Mutations in a nanobody directed at an Ideonella protein

The target is a nuclear transport factor 2 family protein from an unclassified Ideonella. Its site combines helices, strands and loops, with a largely hydrophobic lining interspersed with polar groups. All structures and binding outcomes here are computed, and none is measured.

Target sequence: MTAGLSLASLPRRFARPLLAACMACLPALAAAATTEEELRAVEDQRQEAIRIQDFATLGRIYAPEFVAVDGSGQVIDRSQLFQVFAKGGSAQKFSTDEIRVLDLGETAVFIGRLVARAPTGVITYSARFSHVFVRRDGHWLCVSGQSTTIPEP

Starting nanobody: QVQLVESGGGSVQAGGSLRLSCAASGYTLSDYTVAWFRQAPGKGDERVAVIDLSSGTTNYADSVKGRFTISQDNAKNTVYLQMNSLKPEDTALYYCASIRDGGGFVPFTNWGQGTQVTVSS

Backbone model:
């Protein structure tokens, strides 16, 4: 009967499951990211991937069926867009601000202002753009877009 | 090795002329927009002249219209700013930028370091 006393002590120590820790942390559970937060992160990843020529990452952002209307009114596909990205290096940082997200559940529209700034802080180029995202297998894929250049004042 | 380099700055007396150059290397300007900016001490940047190299369309700030002329030499991959009838208030650091729309989804932009223009009375 001496072996039974040792087993009774061990099951209590091993019976501290992750579930009890989860129950103790209920008030501190982090909220799930909003669609806007997720798509802001995708936009940051897109900009960095273009800058460093990371086409593996760009291929995870843009759906194979992607089509867009470019600033000249031409319809372009993903391969053509990637050729545009591959031709360009930029010596200058750019960013996206004035973000608006229309959350439709499994679809979202991301609207932003693409901005290039001189080292002095002045805006030298800006365009209003939209990207249409669909949720597929737990992540966002860009399926379409369009942009329009913002005239300088 | 993409570069944009200004030259042609210097000191002149009021009423004088200067010609600034904005030369690109490592890329071709022919599909770009090129703009000249100036920064005077204690003032914000002013966009003084713009040329769309694909169309040849130009635009000028009111402060320089009729005195400054922007032009291109595609064979030299260079844009010029001819500055005539210079005034002391034209004293500034002048710099150029080249901009091409990447289908509206990325800007292709480059800046020069600038060239100083000083106009004395």

Numbering is sequential along each chain and follows no antibody scheme. Initially, the binder's CDR3 loop places Phe105, Val106 and Pro107 against target residues including Leu81, Phe85, Phe94 and Leu114, while its framework meets the stretch around target Thr120. All mutations are in the binder, and each trial is compared with the baseline, the best design so far.

1. With Phe105Ile introduced, predicted affinity falls. The original residue lies against target Leu81, Phe85 and His131 and makes a backbone hydrogen bond to Arg46. The mutant cannot be placed reliably, which suggests that a shorter, branched side chain replaces the ring poorly.

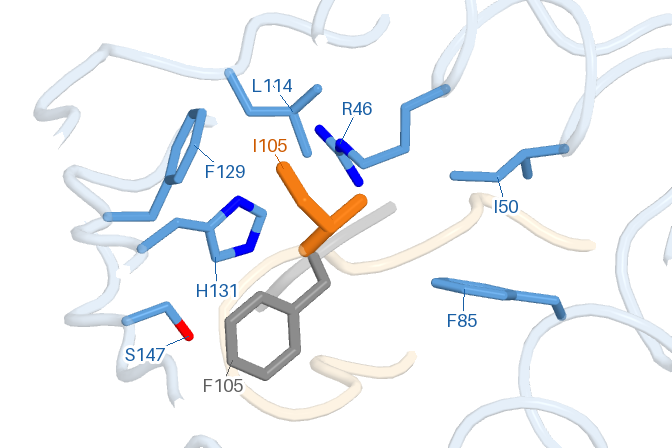
Phe105Ile near target Arg46, Phe85 and His131, with the old side chain gray, the new one orange and target residues blue. Dashes in these pictures mark polar contacts in a single prediction; the text counts only contacts that most of the models share.

2. According to the structural model, Asp101Phe/Pro107Met decreases binding. Binder Asp101 hydrogen-bonds to target Tyr125 and Thr149, which a phenylalanine side chain cannot do, and binder Pro107 rests on target Phe94, Leu114, Ala116 and Tyr125. No dependable pose emerges, and the two effects cannot be separated.

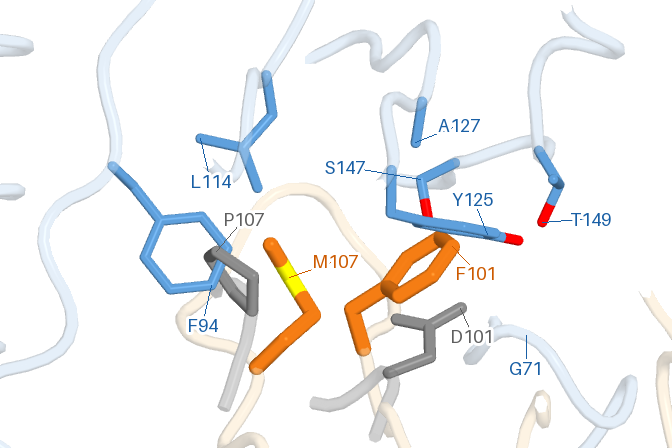
Asp101Phe/Pro107Met with target Phe94, Leu114, Tyr125 and Thr149.

3. Should Phe105Leu be adopted, the target is expected to be held more weakly. Leucine keeps the hydrophobicity of the ring that meets target Phe85 and His131, yet the binder's placement becomes uncertain. Size or aromatic shape probably matters too.

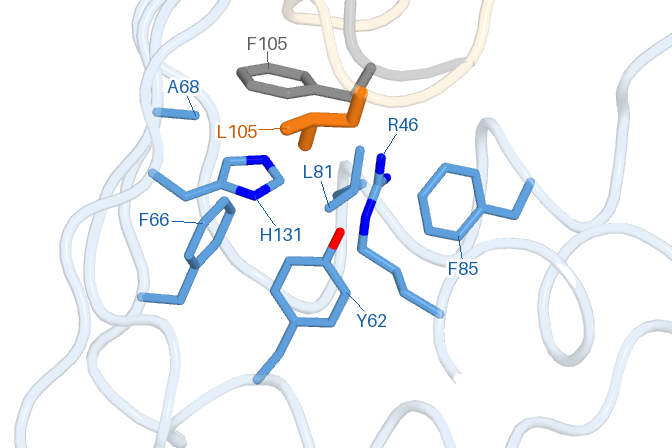
Phe105Leu among target Tyr62, Phe66, Phe85 and His131.

4. Predicted binding under Phe108Gln is improved, and the mutant becomes the baseline. Phenylalanine contacts target Val84 and Gly88, whereas glutamine only grazes Val84, and binder Gly103 loses its backbone hydrogen bond to target Ser147. These losses do not explain the gain.

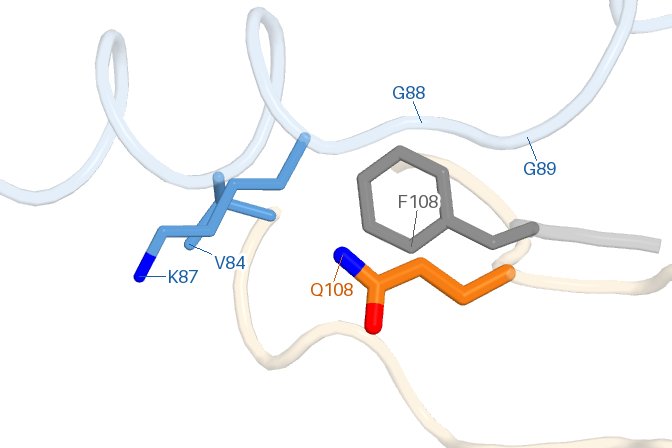
Phe108Gln beside target Val84, Lys87 and Gly88.

5. The Pro107Val mutant looks like a large improvement in the model and is carried forward. Valine keeps proline's contacts with target Leu114, Ala116 and Tyr125 but leaves Phe94. The binder shifts: its Tyr95 releases target Thr120, its Arg100 forms a salt bridge with target Asp70, and its Asp31 and Asp101 hydrogen-bond to target Gln74 and Gly71, respectively. Removing proline's backbone constraint may permit this arrangement.

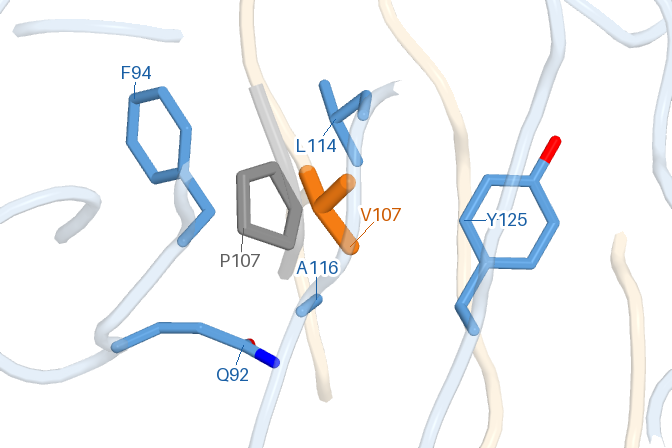
Pro107Val with target Phe94, Leu114, Ala116 and Tyr125.

6. With Asp52Thr/Gly103Leu introduced, computed affinity falls sharply. Binder position 52, previously without a stable contact, just brushes target Thr149. Leucine keeps glycine's backbone bond to target His131 and adds packing against Phe66, Ala68 and Leu81, but the links to target Asp70 and Gly71 disappear. The added bulk may disturb the loop, although neither mutation is isolated.

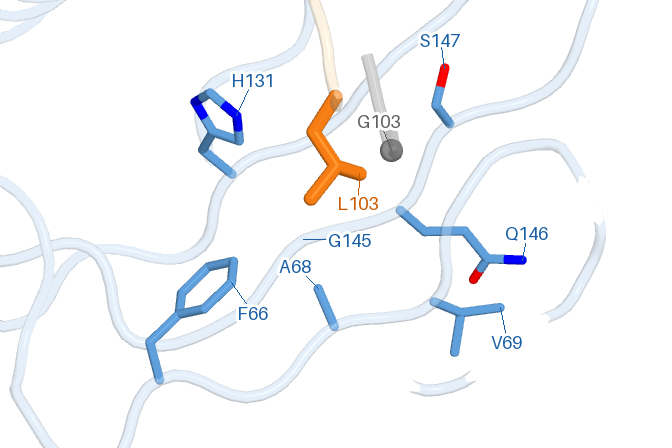
Gly103Leu among target Phe66, Ala68 and His131.

7. According to the model, Arg100Asn/Val106Ile greatly decreases binding. Neutral asparagine gives up the salt bridge to target Asp70, while isoleucine keeps target Phe85 and exchanges Val84 for Ile50 and Phe94 in a shifted pose. The lost charge is a plausible cause, but either mutation could contribute.

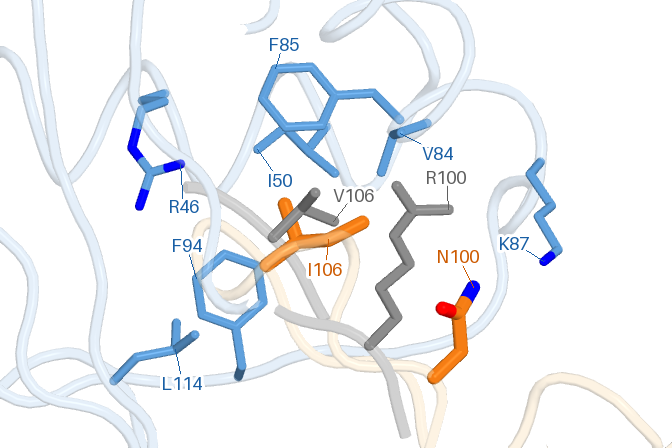
Arg100Asn/Val106Ile with target Ile50, Phe85, Lys87 and Phe94.

8. Should Gly103Asn be adopted, a weaker hold on the target is predicted. In place of glycine's bond to target His131, asparagine contacts Asp70 and Val84 and pairs its backbone with Gly71. The binder moves, losing its salt bridge to target Asp70 and its hydrogen bond to Gln74, apparently without adequate compensation.

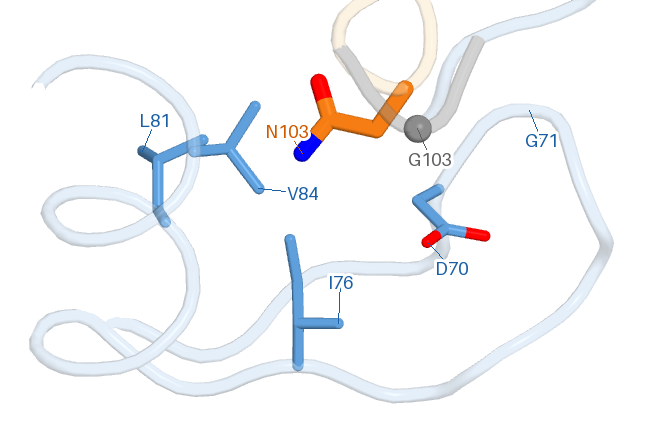
Gly103Asn near target Asp70, Gly71 and Val84, with the old binder laid onto the new pose.

9. Modelled binding under Arg100Asn/Asp101His is severely impaired. The pose shifts and the salt bridge to target Asp70 is lost. Histidine still touches target Tyr125 but lacks aspartate's hydrogen bonds to Gly71, Tyr125 and Ser147. Removing both polar attachments probably accounts for the decline, in unknown shares.

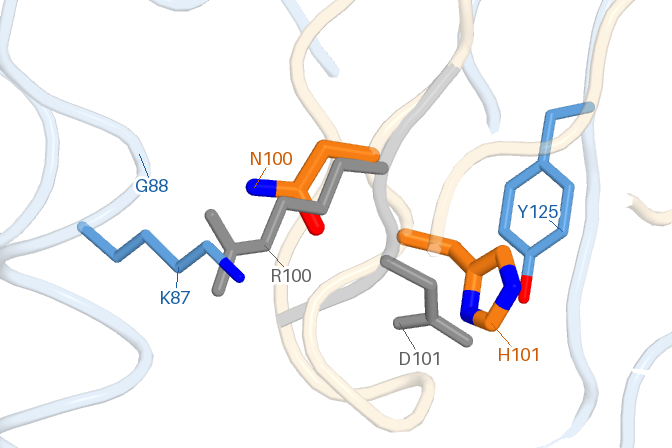
Arg100Asn/Asp101His near target Lys87, Gly88 and Tyr125, with the old binder superimposed on the new pose.

10. The Asp101Asn mutant looks like a step backward in predicted binding. Although similar in size, asparagine retains only the packing on target Tyr125. The shifted binder also brings its Arg100 away from target Asp70 and near the like charge of Lys87. The carboxylate thus seems important for positioning the loop.

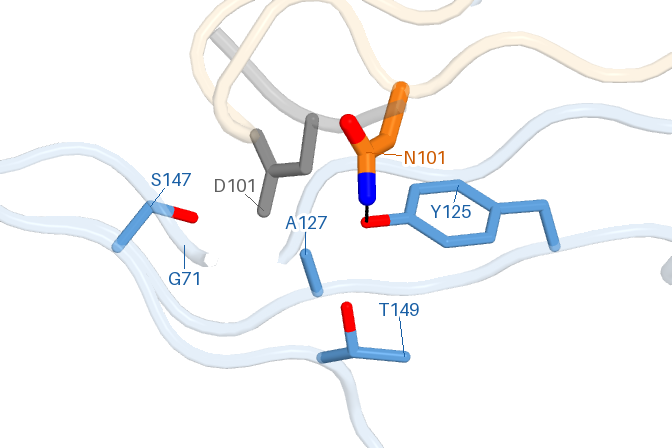
Asp101Asn with target Gly71, Tyr125 and Ser147.

11. With Thr109Trp introduced, predicted affinity drops steeply. Threonine scarcely reaches target Gln92, and the mutant has no reliable pose. With so little contact to lose, difficulty accommodating the large indole is a possible explanation.

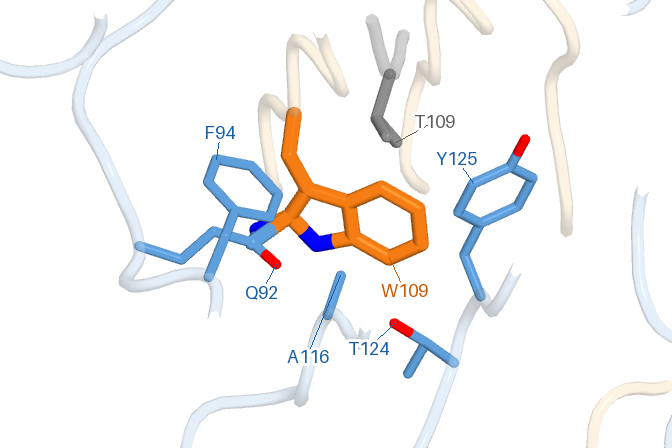
Thr109Trp near target Gln92, Phe94 and Tyr125.

12. According to the model, Phe105Leu greatly decreases binding when repeated on the present baseline. The ring now contacts target Tyr62, Phe66, Leu81, Phe85, His131 and Cys142. Leucine again leaves the pose unresolved, consistent with an aromatic pocket that favors an aromatic occupant.

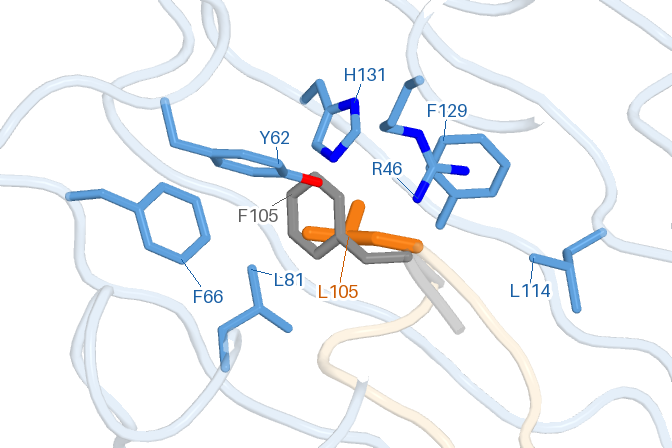
Phe105Leu with target Tyr62, Phe66, Leu81 and His131.

13. Should Gly103His be adopted, the target is predicted to be held about equally tightly, so the baseline stands. Histidine trades glycine's bond to target His131 for one to Asp70 and packs against Ile76 and Val84. The shift breaks binder Arg100's salt bridge, but binder Asp31 pairs with target Lys87 and binder Tyr95 regains target Thr120. These exchanges may cancel.

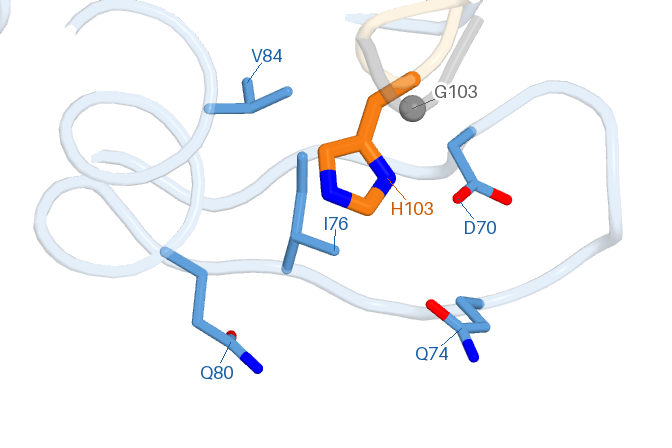
Gly103His near target Asp70, Ile76 and Val84, with the old binder overlaid on the new pose.

14. Computed binding under Gly104Val is strongly impaired. Glycine's backbone hydrogen bond to target Ser147 gives way to packing against Asp70, Ile76 and Leu81, and the displaced binder loses its Arg100 salt bridge. This part of the loop may need glycine's smallness or flexibility.

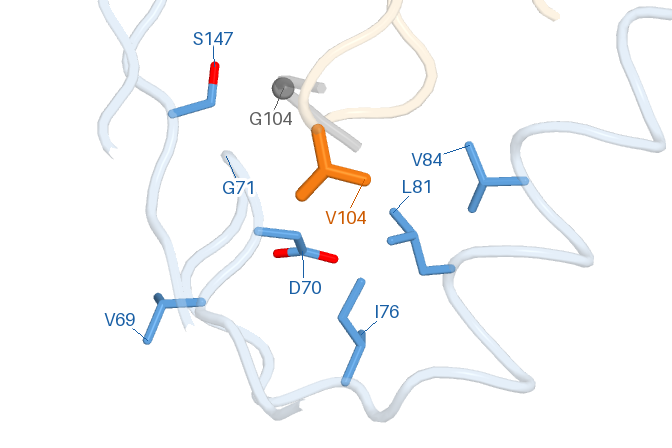
Gly104Val near target Asp70, Ile76, Leu81 and Ser147, with the old binder laid onto the new pose.

15. The Asp52Gln/Gly102Tyr mutant looks like an improvement in the model and becomes the baseline. Where aspartate has no steady partner, the longer glutamine hydrogen-bonds to target Thr149 and the Gly71 backbone. Tyrosine packs against target Ile76 and Val84, replacing glycine's marginal contacts. Both changes appear to suit their surroundings, but neither can be credited alone.

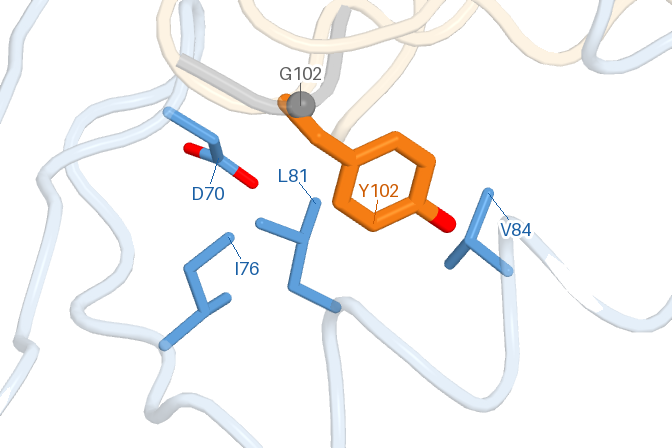
Gly102Tyr with target Asp70, Ile76, Leu81 and Val84.

16. With Asp31Gln introduced, predicted affinity holds roughly steady, and the mutation is not kept. Glutamine preserves the contact with target Ser72 but loses the hydrogen bond to Gln74, suggesting that this bond contributes little.

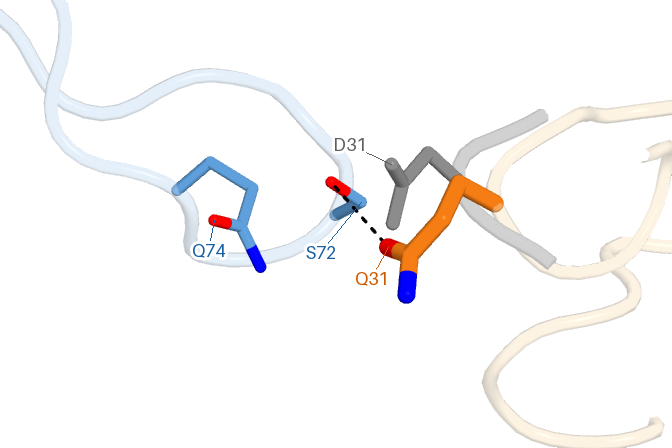
Asp31Gln beside target Ser72 and Gln74.

17. According to the model, Gly104Gln greatly decreases binding. Glutamine replaces glycine's bond to target Ser147 with bonds to Arg46, Tyr62 and His131, entering the pocket used by binder Phe105. That ring acquires other neighbors, and binder Tyr102 leaves target Ile76. Competition for space may outweigh the added contacts.

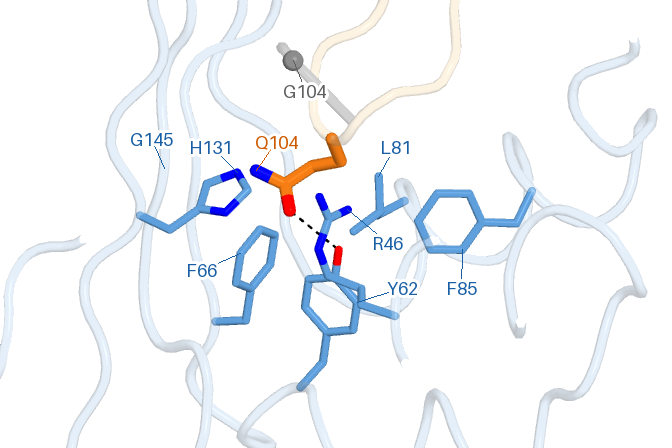
Gly104Gln among target Arg46, Tyr62 and His131, with the old binder superimposed on the new pose.

The best design is that of trial 15, which carries Asp52Gln/Gly102Tyr/Pro107Val/Phe108Gln. Its interface is modelled with confidence, and it is predicted to bind far better than the starting nanobody.

Final sequence: QVQLVESGGGSVQAGGSLRLSCAASGYTLSDYTVAWFRQAPGKGDERVAVIQLSSGTTNYADSVKGRFTISQDNAKNTVYLQMNSLKPEDTALYYCASIRDYGGFVVQTNWGQGTQVTVSS

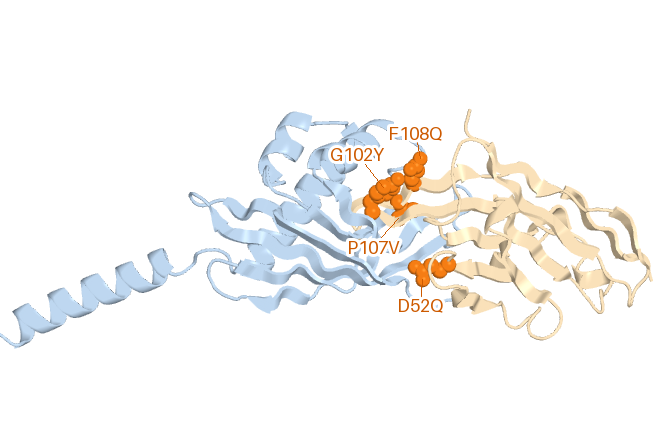
The final complex, with the target pale blue, the binder pale orange and side chains that differ from the start as orange spheres.

The predictions favor an interface carried chiefly by the binder's CDR3. They call for an aromatic Phe105 in the pocket formed by target Tyr62, Phe66 and His131, with glycine preceding it at binder position 104. They prefer a carboxylate at binder position 101, facing target Tyr125 and Ser147, and probably arginine at 100, opposite target Asp70, although that arginine is never mutated alone. Elsewhere in the binder, valine is strongly favored over proline at 107, glutamine over phenylalanine at 108, and Gln52 and Tyr102 are favored as a pair.

They disfavor leucine or isoleucine at binder position 105, added bulk at 104, a neutral residue at 101 and tryptophan at 109. Position 103 tolerates histidine, but nothing tried there improves on glycine. Additional contacts alone are a poor guide, since several mutants that gain them give up existing interactions and are predicted to bind more weakly.